Side-chain swaps in a nanobody against an AraC family transcriptional regulator

The target was an AraC family transcriptional regulator from Gammaproteobacteria, possibly a single domain of it: MIGLRLDGYDPDLHHDAAVAFCIRARDDELFSPRHQHRKGQLILALHGAITCEVENAMWMVPPQYAVWLPGSLPHSNHVTAGAELCFFIY

The starting nanobody, numbered sequentially along its chain, was: EVQLVESGGGVVQPGGSLRLSCVASRITDSNNIMAWYRQTPGNQRDWLATILSSKLKLYADSVKGRFTVSRDNAKNTVYLQMNSLRPEDTALYYCRDLTYGYWGQGTLVTVSS

In silico complex, binder last:
Amino acid sequence: MIGLRLDGYDPDLHHDAAVAFCIRARDDELFSPRHQHRKGQLILALHGAITCEVENAMWMVPPQYAVWLPGSLPHSNHVTAGAELCFFIY
Amino acid sequence: EVQLVESGGGVVQPGGSLRLSCVASRITDSNNIMAWYRQTPGNQRDWLATILSSKLKLYADSVKGRFTVSRDNAKNTVYLQMNSLRPEDTALYYCRDLTYGYWGQGTLVTVSS
């Protein structure tokens, strides 16, 4: 697993359609079935974890780590209960 | 605490359309990230769509091109327009405030002849 820590980055300062947002799982696990999108995404775990599955690989992203998913890569996600995640879509 | 109320579910024939609504019952920040999920008996709730802004929306592959998420901030309402419905779309549909992590109660959609 390759992770990155993105403290202080604010993609909303750019003219492009880059977006940053955070989500909370609270007491629930969250499941995103297979999907893809043209823009890539960076997923940063603040609390809990997210597991990303692609065709032949699976990565668990623990707190203070991030994963980069290139654009147009089909993937699915599983978010643990208690997770807080930030997404940067570029 | 925000209460979310879904409505608009019902029985529809294959190929039909429905529009679901999700109304926030208390004042919410119009910048909250809202999403739709669905659940069949014995399975987890599966993500369908997220609306980040009027111009930035994400969809699961199974619904892309058929479902459209939208938002009317003046009404504190998020919509899911569902077209070309199939029997496998039969499920309990939930909206979720992803920012704060709250679910609605669900609205049932049945697609059958």

All structures and binding changes described here are computational predictions, not experimental observations.

The first variant swapped Y to D at position 100 in the nanobody's CDR3, where tyrosine had a backbone-mediated hydrogen bond with target R26. The predicted effect was positive, and this became the baseline. D100 kept that bond and added a salt bridge to target R24, while binder G101 gained a backbone bond to R26. A carboxylate probably suited this arginine-rich edge.

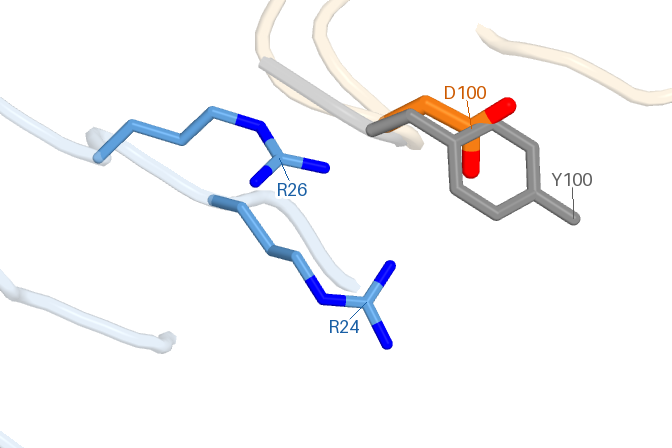
Y to D at position 100 beside target R24 and R26, with the old side chain gray, the new one orange and target residues blue. Each close-up shows one of several predicted models, with close polar atoms joined by dashes; a bond that most other predictions lack is treated as absent in the text.

Nearby, Y102 lay against target R26 and hydrogen-bonded to it. Swapping Y to D at position 102 was expected to reduce affinity greatly. D102 formed a salt bridge with R26, but the nanobody shifted and its G101 bond disappeared. Charge pairing apparently could not replace the ring's contact with the arginine.

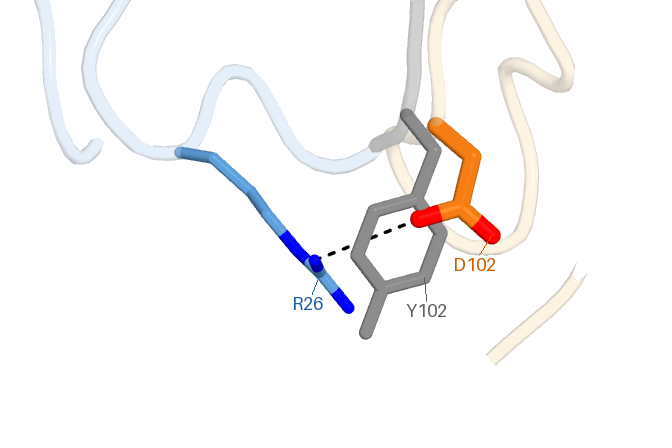
Y to D at position 102, with target R26.

The next variant combined L to Q at position 56 in CDR2, D to E at 100 and G to Q at 101. L56 had touched target V19, while D100 and G101 had engaged target R24 and R26. It ranked far worse and docked differently. Q56 only grazed the target, E100 kept the R24 salt bridge without the R26 bond, and Q101 kept its R26 bond and reached target L30. No single swap could be blamed.

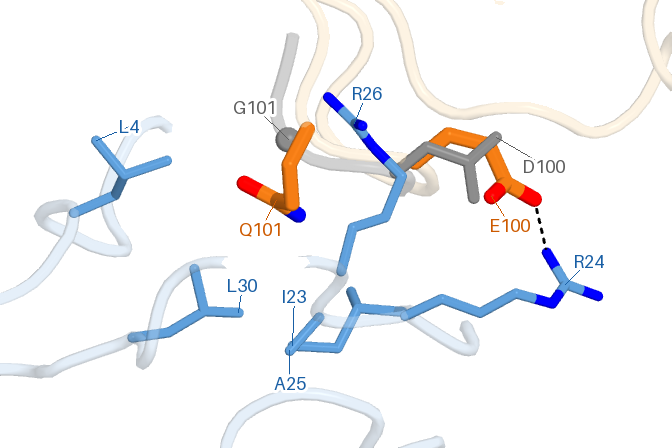
G to Q at 101 and D to E at 100 near target R24, R26 and L30, with the old binder overlaid on the new pose.

I to V at position 33 in CDR1, which contacted target F21, was paired with G to N at 101, whose backbone bound target R26. The calculation strongly disfavored the pair. No reliable binding arrangement emerged, so contacts offered no explanation.

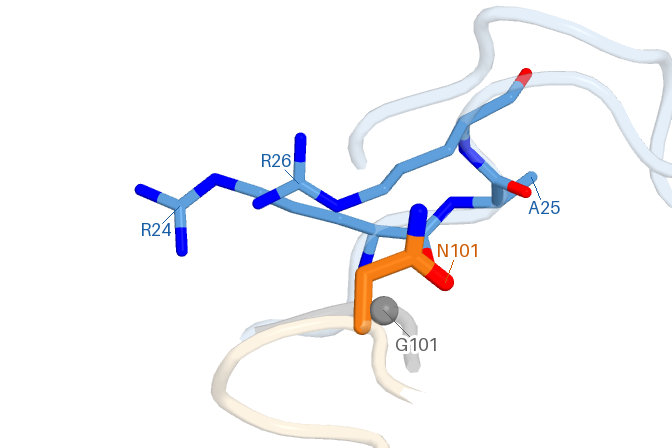
G to N at 101, overlaid on the baseline pose near target R24, A25 and R26.

L to Y at position 56 and G to Y at 101 placed aromatic rings at the contacts with target V19 and R26, respectively. The predicted effect was strongly negative. The complex could not be modelled with confidence, and either ring may have been too bulky.

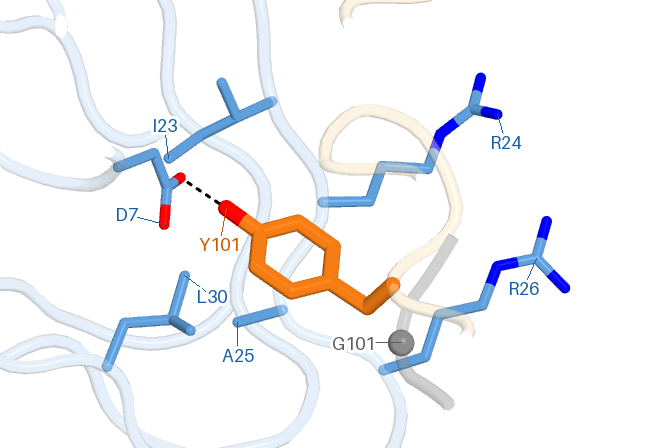
G to Y at 101, with target residues including R24, R26 and L30.

T to L at position 99 altered a CDR3 residue with a backbone-mediated hydrogen bond to target R24. This variant ranked worse. L99 leaned on target R5 instead, the nanobody moved, and the G101 bond to target R26 was lost. Threonine may have helped keep the loop aligned with the target strand.

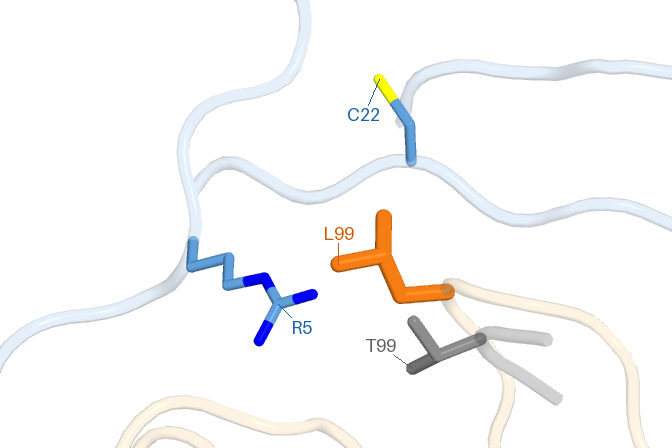
T to L at 99, with target R5 and C22.

Another variant carried L to R at position 56, L to P at 98 and Y to K at 102. The old residues had contacted target V19, I23 and R26, respectively, and L98 had also paired its backbone with target R24. A large reduction in affinity was expected, and no dependable pose was found. Proline lacks the amide hydrogen used in strand pairing, and lysine could repel R26, but these possibilities were not separated.

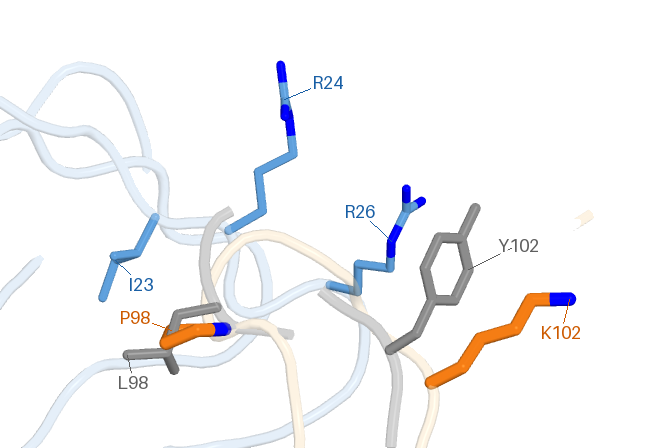
L to P at 98 and Y to K at 102, overlaid on the baseline pose near target I23, R24 and R26.

N to E at position 32 in CDR1 and S to H at 53 in CDR2, both without stable target contacts, accompanied L to M at 98, next to target I23. The calculation favored this variant, and all three swaps entered the baseline. M98 preserved the I23 contact and the backbone bond with target R24, while E32 and H53 still made no lasting contact. Binder L52 took over target V19 from L56, binder D61 reached target H35, and the G101 bond was lost. Flexible methionine may have fitted well, but its contribution was not isolated.

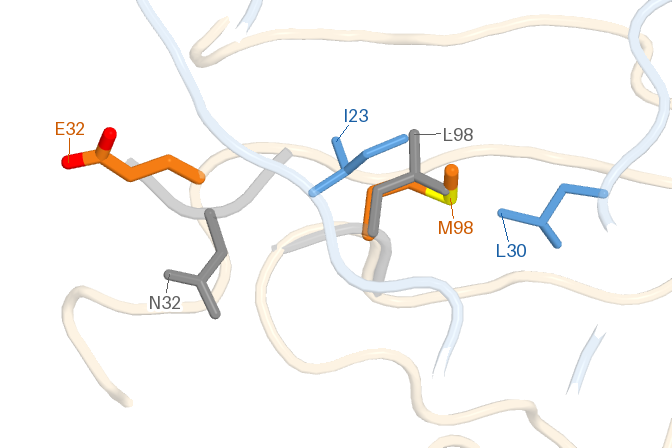
L to M at 98 and N to E at 32, with target I23 and L30.

In CDR1, N to D at position 31, which had no consistent partner, was combined with I to V at 33, against target F21. The pair was expected to enhance affinity and was carried forward. D31 remained unengaged and V33 still met F21, while binder L56 now touched target F21 and I89. The smaller valine may have let this hydrophobic cluster settle, although D31 could also have contributed. Its tolerance here suggested that N101 had been the earlier pairing's liability.

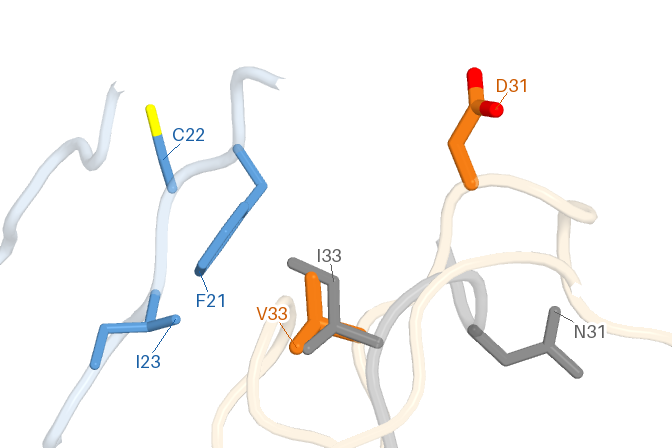
I to V at 33 and N to D at 31, with target F21, C22 and I23.

G to T at position 101 was then tested alone, with glycine now only brushing target R24 and R26. It ranked far worse and yielded no credible pose. Because glycine made so little contact, its value probably lay in its small size or in backbone angles that other residues adopt poorly.

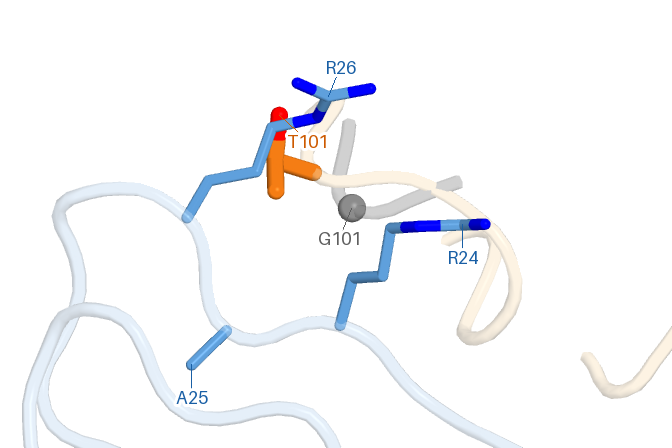
G to T at 101, overlaid on the baseline pose near target R24, A25 and R26.

R to K at position 96 in CDR3 was combined with G to D at 101, which lay lightly against target R24 and R26. R96 had hydrogen-bonded to the backbone of target R24 and A25, formed a salt bridge with D28 and touched L30. The predicted effect was strongly negative, with docking left unresolved. Lysine cannot reproduce arginine's spread of hydrogen bonds, but losing glycine might have sufficed.

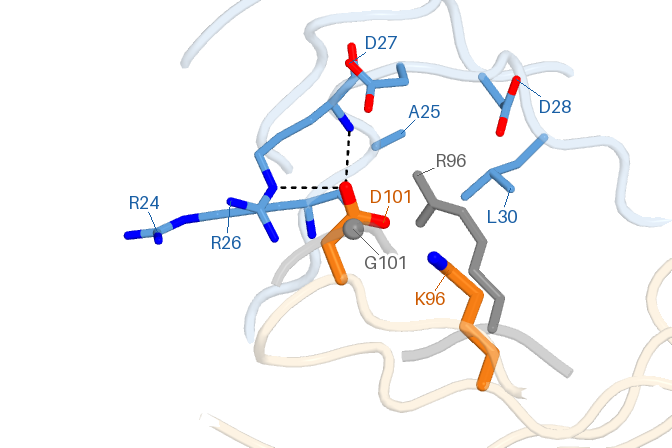
R to K at 96 and G to D at 101, with target residues including R24, A25, D28 and L30.

In CDR2, L to M at position 58 and Y to M at 59 changed residues that rested on target H37 and skimmed target H35, respectively. The calculation disfavored the variant. Both contacts persisted and M58 also reached target I89, but binder L56 lost target F21 and I89, and binder D46 lost target P33. The longer M58 may have displaced its neighbor.

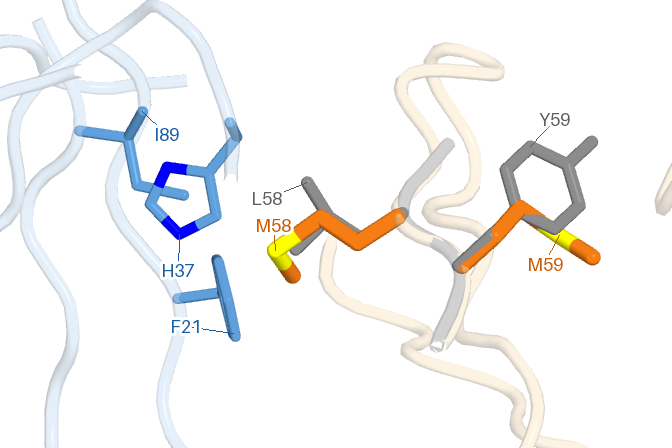
L to M at 58 and Y to M at 59, with target F21, H37 and I89.

L to I at position 52, against target F21, was paired with Y to V at 59, at the fringe of target H35. Affinity was expected to fall. I52 touched target V19 and F21, and V59 stayed peripheral. However, binder L56 lost F21, D46 lost target P33, and D61 lost a salt bridge to target R34. Both variants lacking Y59 lost the P33 contact, hinting at an indirect supporting role for the tyrosine.

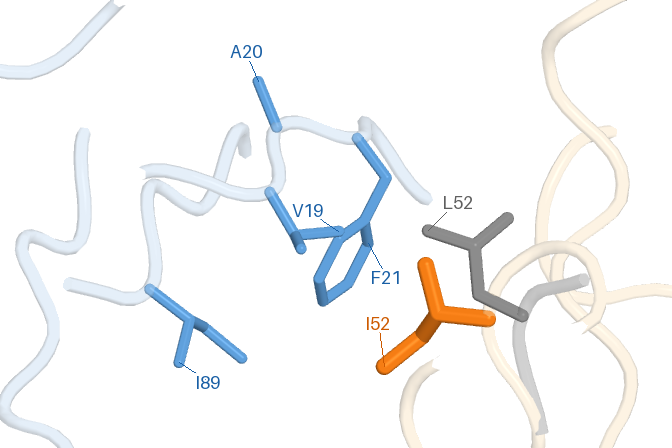
L to I at 52, with target V19, A20, F21 and I89.

T to S at position 99, D to S at 100 and G to E at 101 rewrote the CDR3 stretch that engaged target R24 and R26. This variant ranked far worse, and its placement was uncertain. It removed both the salt-bridging aspartate and the glycine, and either loss could have mattered.

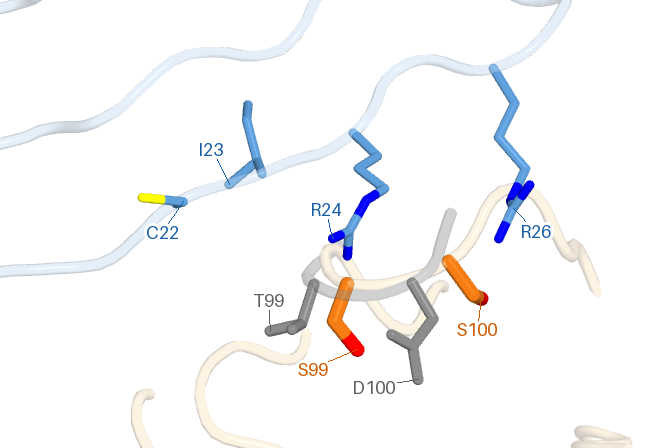
T to S at 99 and D to S at 100, overlaid on the baseline pose near target R24 and R26.

L to F at position 52 and L to I at 56 altered two leucines on target F21, the latter also touching target I89. The predicted effect was negative. F52 contacted target V19 and F21, while I56 lay on target A17 and V19, away from F21 and I89. Shape seemed to matter here beyond hydrophobicity alone.

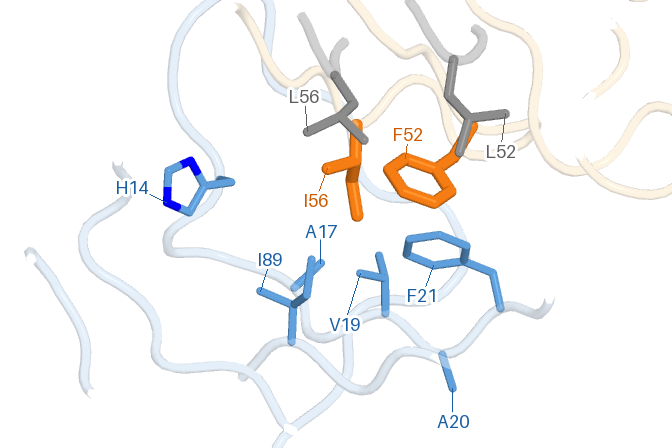
L to I at 56 and L to F at 52, with target residues including A17, V19, F21 and I89.

L to P at position 56, R to M at 96 and T to W at 99 replaced the contacts with target F21 and I89, the polar network around target D28, and a bond to target R24, respectively. The combination was disfavored by the calculation. P56 touched only target V19, M96 kept only target L30, and W99 made little contact. Binder R45 paired with D28 instead, but D100 lost its salt bridge and W103 no longer lay against D28. The substitute charge pair apparently did not offset these losses.

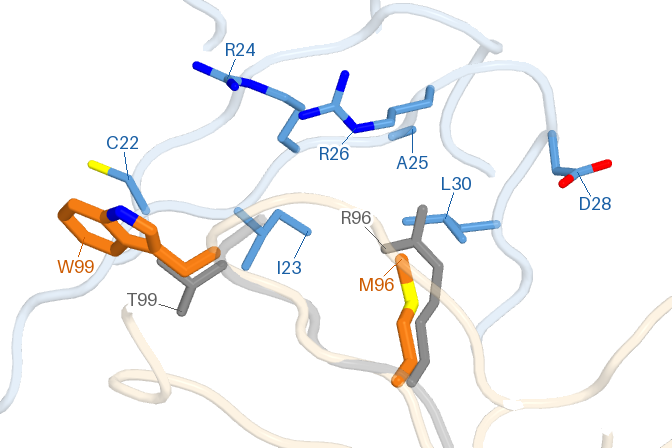
R to M at 96 and T to W at 99, with target residues including R24, A25, D28 and L30.

D to Q at position 100 and Y to P at 102 removed the charge facing target R24 and the ring on target R26. The variant was expected to reduce affinity sharply, and no convincing complex was obtained. Both losses were plausible causes, as was proline's constraint on the loop.

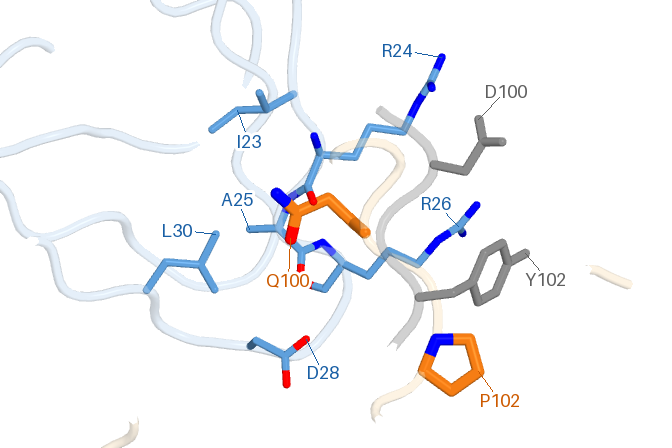
D to Q at 100 and Y to P at 102, overlaid on the baseline pose near target residues including R24 and R26.

The best design carried D31, E32, V33, H53, M98 and D100. It ranked far better than the start, with moderate confidence in its predicted interface: EVQLVESGGGVVQPGGSLRLSCVASRITDSDEVMAWYRQTPGNQRDWLATILHSKLKLYADSVKGRFTVSRDNAKNTVYLQMNSLRPEDTALYYCRDMTDGYWGQGTLVTVSS

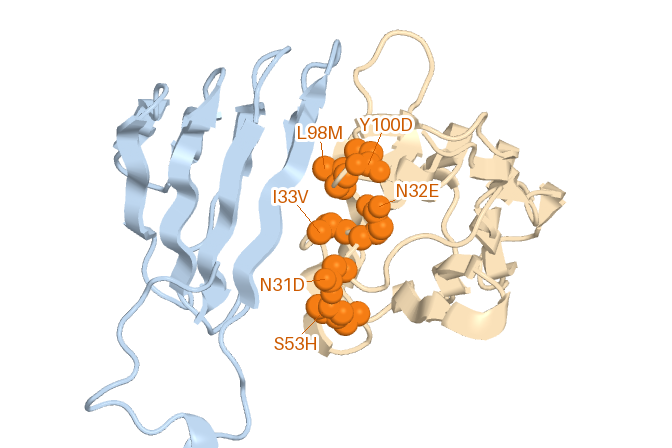
The whole final complex, with the target pale blue, the binder pale orange and side chains that differ from the start as orange spheres.

Overall, the predictions favored a CDR3 fitted to target I23 through L30. This meant arginine at 96 for target D28 and the nearby backbone, methionine or leucine at 98 against target I23, threonine at 99, aspartate at 100 for target R24, glycine at 101 and tyrosine at 102 against target R26. Around target F21, they favored aliphatic side chains, namely V33, L52 and L56, with L58 on target H37. Binder Y37, Q44, D46, W47, D61, K64 and W103 supplied framework contacts along target D28 through Q36 and were never varied.

The clearest changes to avoid were a side chain at 101, where every variant ranked far worse, and trading the ring at 102 for an acid. Leucine at 99 was also disfavored, as were CDR3 prolines and reshaped CDR2 leucines, although the last two were tested only in combinations. A new salt bridge or hydrophobic contact was not expected to enhance affinity when the surrounding fit was disturbed.